Designing an antibody Fv against a HypC/HybG/HupF family chaperone

The target, a hydrogenase formation chaperone from a Chloroflexota bacterium, has this sequence: MCRAEPREVLQLDDGRAQVLYDGEPRWVAANGMPALVPGDYVVVYAGEAIELMDRDEAEDILRFNAQLEQMLEEAST

The starting Fv has these VH and VL sequences: VH: EVQLVQSGAELKKPGESLKISCKASGYFDPYDWIVWVRQMPGEGLEWMGSINPFFLRTRYSLSFEGRVTFSVDKSTTTAYLQWSSLKVSDSAIYYCARRRSSLFLSPELDPWGQGTLVTVSS VL: DIVMTQSPSSLSASVGDRVTITCRASQSISNYLNWYQQKPGKAPKVLIYAASNLQSGIPSRFSGSGSGSHFTLTISSLQPEDFATYYCQEYGYRSVITFGQGTKVEIK

The two are predicted to dock like this:
């Protein structure tokens, strides 16, 4: 089961958050979230922000996932 | 199924150091945290802080930062809570619990350890 | 940090009564709230997760409701084994966990 990666919040619009999704801005629903600010990280599922994640936790996970992807690519060569 | 087993009761004097343990029966993934909770006699539950046992990242509540230290021995899947100098006011029951992965939208604290009673008296 | 305020702090009720406990958050937490039961000498046990979902093995007389900043735990018909202290807990934004101060339910 793939773990959902945290996505950086870029900007907010009443009830929605724009997130950086694989390098591209996308709008997701955020009505059920507590107050968000730009620079927060959220977990997105089915077009909806479902969990706020602290920046340093998000960075740990993103770094780990990038390292894992690199290891898998090297093993396939 | 993960279980958390805590070390036994402690009777200490003020000024002594102490390290209590919370052993997990399995390992944790990058999204899991071990949470430490204090319950003073006759009082409610108080979050002390948390440690991610995979990344070793710590979070301390403002009330406990600088007063306690969290650590993990990955080889034994054991988390530790440590004081360098106990006070009488540290007398309490200390619980560990696992925060469940948010990827399943079930981040309740489950399981809980059985608690470690710490008594500090002169 | 989020402040969780439970009410009442304690209550006495008879077997069969409907009991309602409330929990208020200082800011919106969506439905990210759990309820726990703690009996004397025991670790807390989860009753309700995500505001309204009954944990496996918990009797159906327990129910949770609410979202945003106002939440309710209801025991529809109080039983003798429900004598305990109940805590709400927000599972805040990964870094902080806050419990309500607790509600002690005494039978009779």
């Amino acid at each position: 089961m793939c773990r959902a990666e945290p996505r950086e919040v870029l900007q907010l619009d009443d009830g929605r958050a724009q997130v950086l999704y694989d390098g591209e801005p996308r709008w997701v629903a955020a009505n059920g979230m507590p107050a968000l600010v730009p620079g927060d990280y959220v977990v997105v599922y089915a077009g909806e922000a479902i969990e706020l994640m602290d920046r340093d936790e998000a960075e740990d996970i993103l770094r780990f996932n990038a390292q894992l992807e690199q290891m898998l690519e090297e093993a396939s060569t | 199924e993960v279980q958390l087993v805590q070390s036994g009761a402690e009777l200490k004097k003020p000024g002594e150091s102490l390290k209590i343990s919370c052993k997990a029966s399995g390992y944790f993934d990058p999204y899991d945290w071990i949470v430490w909770v204090r319950q003073m006699p006759g009082e409610g539950l108080e979050w002390m802080g948390s440690i991610n046992p995979f990344f070793l990242r710590t979070r301390y509540s403002l009330s406990f930062e600088g007063r306690v230290t969290f650590s993990v021995d990955k080889s034994t899947t054991t988390a530790y809570l440590q004081w360098s100098s106990l006070k009488v006011s540290d007398s309490a029951i200390y619980y560990c619990a696992r925060r469940r992965s948010s990827l399943f939208l079930s981040p309740e604290l489950d399981p809980w350890g059985q608690g470690t009673l710490v008594t500090v008296s002169s | 940090d989020i402040v969780m305020t439970q009410s009442p702090s304690s209550l006495s009720a008879s077997v069969g009564d409907r009991v309602t406990i409330t929990c208020r958050a200082s800011q919106s937490i969506s439905n990210y709230l759990n309820w726990y039961q703690q009996k004397p000498g025991k670790a807390p046990k989860v009753l309700i997760y995500a505001a309204s979902n009954l944990q496996s093995g918990i009797p159906s007389r327990f129910s949770g409701s609410g979202s945003g900043s106002h939440f309710t735990l209801t025991i529809s018909s109080l039983q003798p084994e429900d004598f305990a202290t109940y805590y709400c807990q927000e599972y805040g934004y990964r870094s902080v966990i806050t419990f309500g101060q607790g509600t002690k339910v005494e039978i009779k």

All structures and outcomes here are computational predictions, untested by experiment. Numbering runs sequentially along each chain. Binder residues are marked VH or VL, and unmarked residues belong to the target.

The site includes a helix with acidic D56, E57 and D60 beside hydrophobic I61 and F64. Nearby are strand residues V43, Y45 and I50 to M53, and loop residues A4 to P6, P34 and D54. Initially, VH P30, VH F54 and VH F55 gather around F64, while VH R57 and VH R59 form salt bridges with the aspartates.

What does VH D29E + VH S102I do to the starting design? The prediction is essentially unchanged, so the start is kept. In CDR-H3, the isoleucine rests against E51 and M53, where serine only grazed E51, while VH position 29 makes no lasting contact either way. The pose shifts and VH Y31 trades its hydrogen bond to the A4 backbone for one to N65, so gains and losses may cancel.

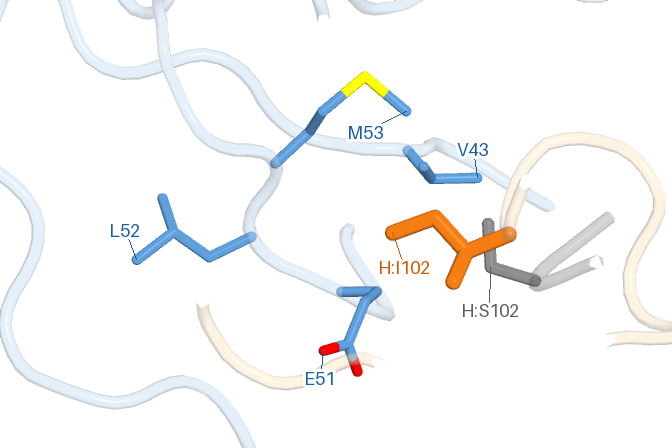
VH S102I near V43, E51, L52 and M53, with the old side chain gray, the new one orange and target residues blue. Here and below, any dashes link polar atoms that lie close in one sampled model; the text goes by what most predictions agree on, which may be fewer bonds.

How does VL I29Y + VL S95N fare? It comes out ahead in the prediction and becomes the best design so far. In CDR-L3, serine's hydrogen bond to D54 gives way to one from the longer asparagine to E57. The pose shifts, bringing VH L103 against E5, P6 and V43. VL Y29 has no stable target contact, though an indirect contribution is possible.

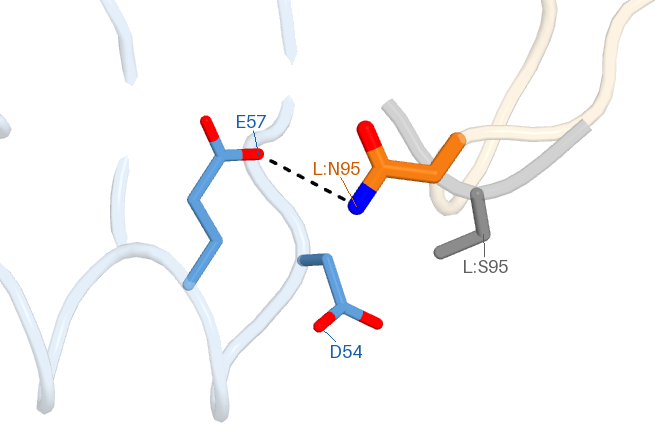
VL S95N with D54 and E57, the old binder overlaid on the new pose.

What follows from VL R94S + VL N95S? The calculation finds little difference, and neither mutation is kept. VL position 95 loses its bond to E57, but VL S94 hydrogen-bonds to D54, which arginine only brushed. One polar contact may be replacing another.

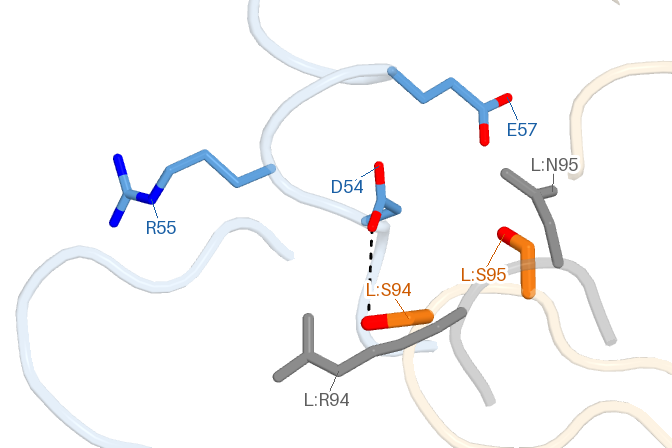
VL N95S + VL R94S beside D54, R55 and E57.

How does VH F54M + VL N95A compare? It falls behind the best design so far in the prediction. The flexible methionine in CDR-H2 loses phenylalanine's contact with F64, and alanine cannot hydrogen-bond to E57. Either loss could be responsible.

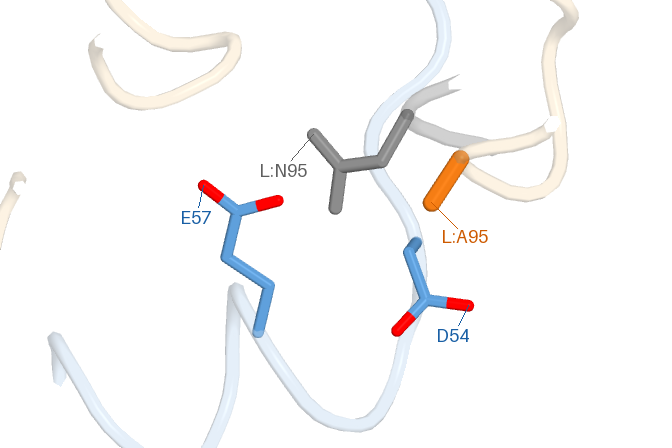
VL N95A beside D54 and E57.

What happens with VH F54L + VH L103F + VH L105G + VL Y29S? The calculation strongly disfavors it. VH L103 had nestled among A4, E5, P6, V43, M53 and I61, whereas phenylalanine reaches only A4 in a shifted pose. Glycine gives up VH L105's contact with Y45, and VH S101 loses a hydrogen bond to E57. VH L54 still meets F64 and VL position 29 stays off the target, so CDR-H3 is the likelier cause.

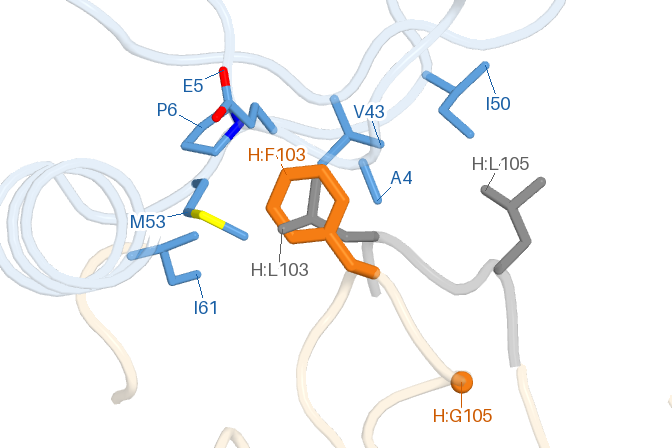
VH L103F + VH L105G with A4, E5, P6, V43, I50, M53 and I61.

What is the effect of VH S102L + VL Y91L? This variant is favored by the calculation, and both mutations carry forward. VH L102 lies against E51, replacing serine's hydrogen bond, while VL L91 gives up tyrosine's contact with that residue. VH L105 gains I50, although VH L103 loses I61. Better nonpolar packing along the strand may explain the result, but neither mutation is tested alone.

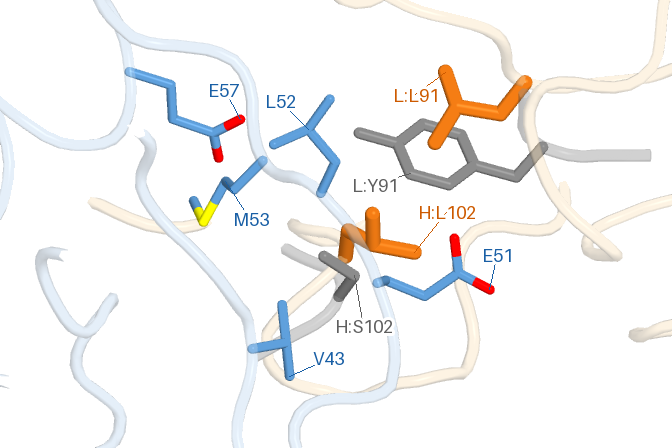
VH S102L + VL Y91L with V43, E51, L52, M53 and E57.

Where does VH N52L + VL V96T land? It comes out behind in the prediction. Neither original residue holds the target, but the new leucine in CDR-H2 edges up to E57, and VH S101 loses its bond to that glutamate. A nonpolar group may disturb this polar spot, a cost that new contacts with R3 and N65 apparently fail to offset.

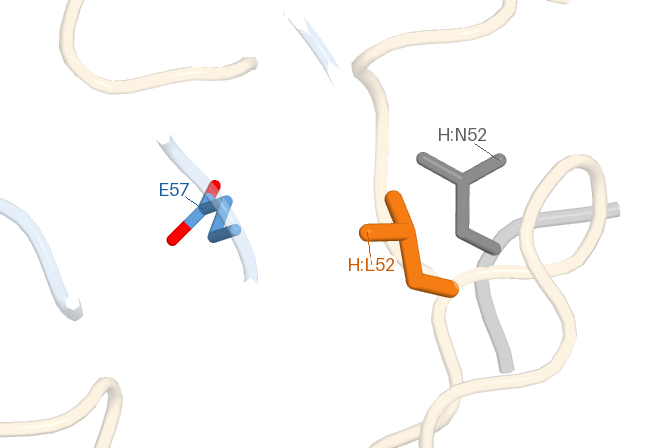
VH N52L beside E57.

What about VH Y31F + VH L103I + VL Y32G + VL N95S? The calculation disfavors this combination. VH F31 lacks the hydroxyl that bonded to the A4 backbone. VH I103 makes its own backbone bond to A4 but loses E5, P6 and M53, and VL G32 leaves E51. E57 gains a salt bridge from VH R99 while losing its bonds from VL position 95 and VH S101. The losses are too many to blame on one mutation.

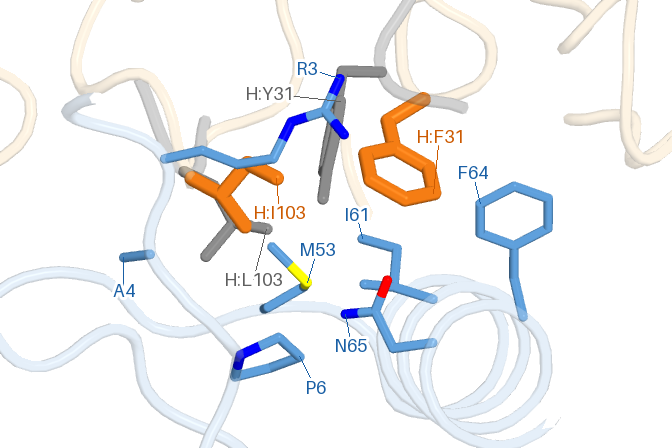
VH L103I + VH Y31F with R3, A4, P6, M53, I61, F64 and N65.

How does VH Y31F + VH L103G + VL S30M + VL R94F perform? It lands far behind in the prediction. VH F31 again loses the bond to A4, and VH G103 exchanges all of leucine's packing for a backbone bond to E51. VL F94 leans on D54, while VL M30 only skims the strand. Uncovering the patch around P6 and M53 is plausibly the main cost.

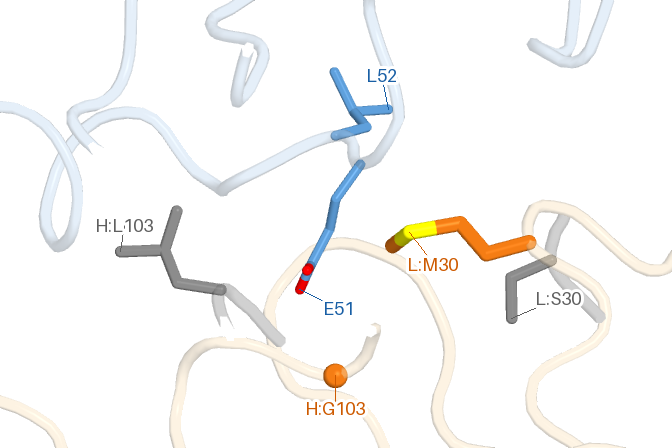
VH L103G + VL S30M with E51 and L52, the old binder overlaid on the new pose.

What comes of VH F55S + VH R57S + VH L102W + VL Y93R? It is heavily disfavored, and the model cannot place the binder reliably, so the new contacts are unknown. The mutations remove the VH F55 ring from D60, I61 and F64, the VH R57 salt bridge from D60, and the VL Y93 ring from L52. They also put a much bulkier residue where leucine met E51. Any of these could matter.

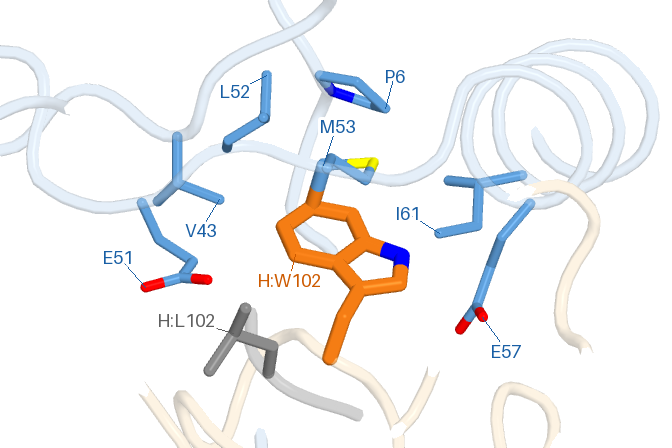
VH L102W with P6, V43, E51, L52, M53, E57 and I61.

How does the calculation treat VH Y31F + VH F54K + VH S101Q + VH L105F? This variant comes out far behind. VH F31 moves from A4 and I61 to F64, which VH K54 still touches but VH P30 no longer does. VH Q101 loses serine's bond to E57, and VH F105 loses leucine's contacts with Y45 and I50. Larger side chains seem to fit these CDR-H3 positions poorly, though the effects cannot be separated.

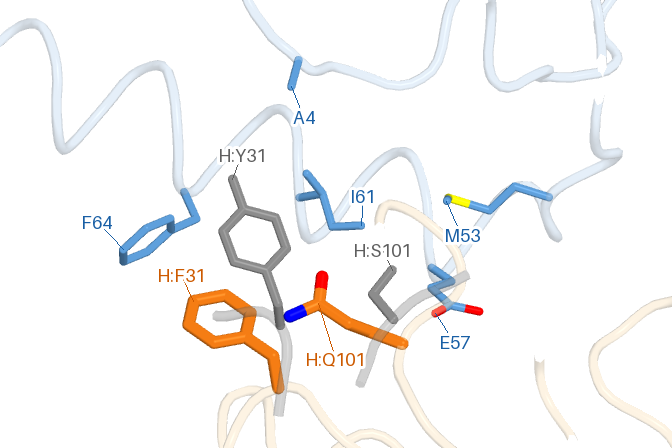
VH Y31F + VH S101Q with A4, M53, E57, I61 and F64.

What does VH P30V + VH N52L change? The pair is disfavored by the calculation. In CDR-H1, valine only brushes F64, where proline sat against it. VH L52 again approaches E57, and the bond from VH S101 again disappears. The repetition strengthens the suspicion that leucine interferes here.

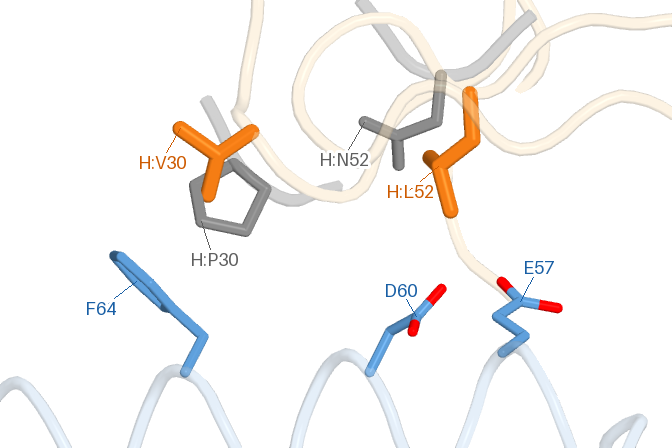
VH P30V + VH N52L with E57, D60 and F64.

What results from VL Y32G + VL L33R + VL R94P + VL V96T? It comes out ahead in the prediction and is the new best design so far. VL P94 settles against D54, which arginine scarcely reached. VL G32 gives up most of tyrosine's contact with E51, but the VL N31 backbone now bonds to that residue, and VL Y29 meets P34 and L52. Removing the ring may let CDR-L1 sit closer. VL R33 and VL T96 make no lasting target contact. VL Y32G and VL V96T also appeared in disfavored variants, so the credit belongs to the combination.

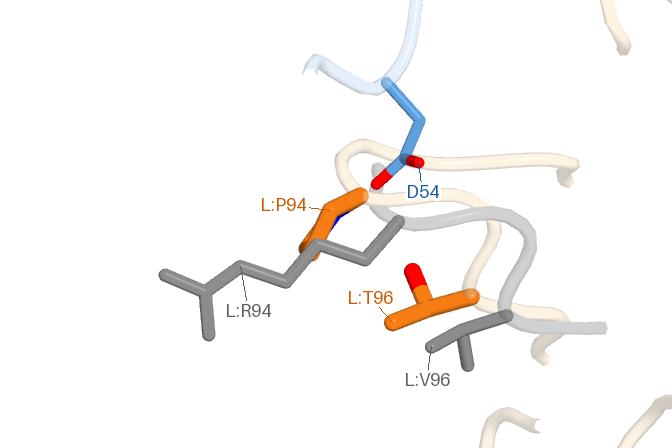
VL R94P + VL V96T with D54.

How does VH F54V + VL Y93L turn out? The calculation puts it far behind. Valine fails to reach F64, while VL L93 keeps L52 and D54 but loses M53. VL Y29 also comes away from P34 and L52. The smaller side chains probably loosen both ends of the interface.

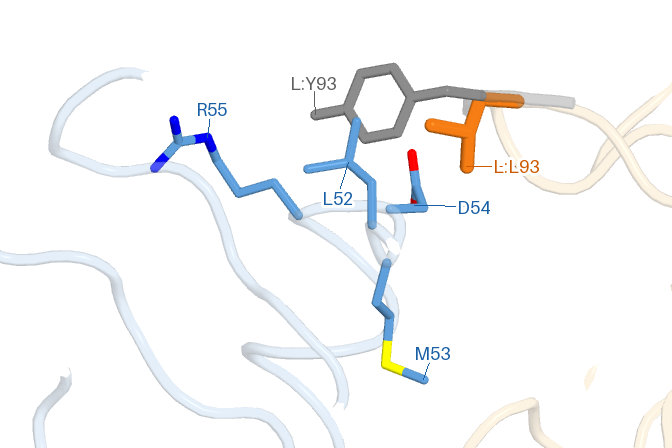
VL Y93L with L52, M53, D54 and R55.

What is the outcome of VH L103K + VL N95H? The variant is strongly disfavored. Lysine keeps none of leucine's contacts, as might be expected for a charged group at a largely nonpolar patch, and histidine loses the bond to E57. The pose shifts, separating VH L105 from I50 and breaking the bonds between VL N31 and E51.

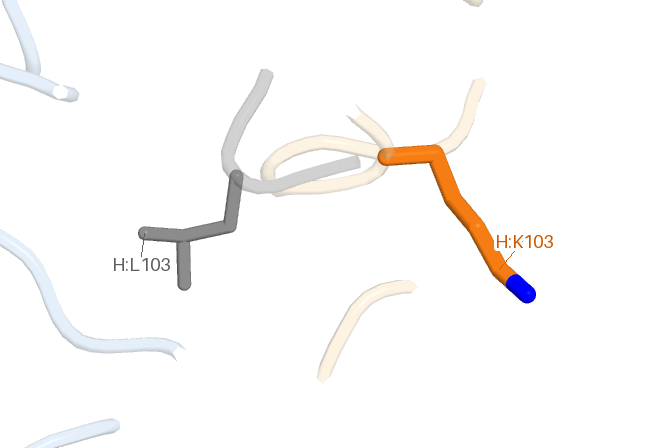
VH L103K, with the old binder overlaid on the new pose and no target residue close enough to draw.

The best design overall carries VH S102L and VL I29Y + Y32G + L33R + Y91L + R94P + S95N + V96T. It comes out far ahead of the start in the prediction, with a confidently modelled interface.

Its sequences are: VH: EVQLVQSGAELKKPGESLKISCKASGYFDPYDWIVWVRQMPGEGLEWMGSINPFFLRTRYSLSFEGRVTFSVDKSTTTAYLQWSSLKVSDSAIYYCARRRSLLFLSPELDPWGQGTLVTVSS VL: DIVMTQSPSSLSASVGDRVTITCRASQSYSNGRNWYQQKPGKAPKVLIYAASNLQSGIPSRFSGSGSGSHFTLTISSLQPEDFATYYCQELGYPNTITFGQGTKVEIK

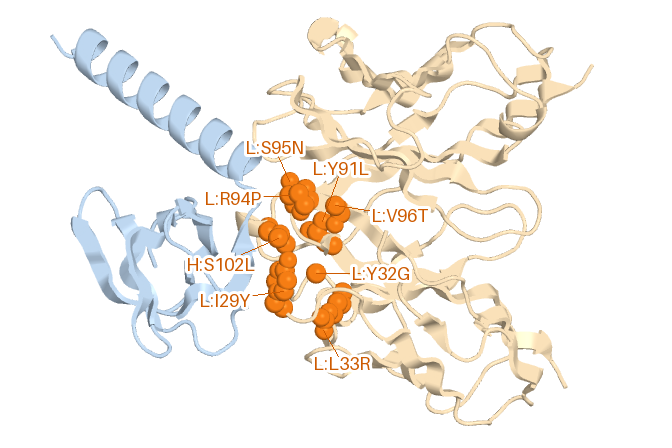
The final complex, with the target pale blue, the binder pale orange and side chains that differ from the start as orange spheres.

Against this target, the predictions favor nonpolar cover for the hydrophobic patches. VH P30 and aromatic VH F54 and VH F55 surround F64, with VH Y31 on I61. VH L103 fills the patch around P6 and M53, while VH L102 and VH L105 lie along the strands. VL Y29 and VL Y93 cover L52 and its surroundings.

The acidic residues are matched by polar partners: VH R57 and VH R59 for the aspartates, VH W33, VH S101 and VL N95 for E57, and VL S30 and VL N31 for E51. The favored light chain also has a glycine at VL position 32 and a proline at VL position 94, against D54.

The predictions argue against replacing VH L103, VH L105, VH F54 or VH Y31, and against placing leucine at VH position 52 beside E57. Because every variant combines mutations, these preferences are inferred from recurring patterns and are not proven for any single residue.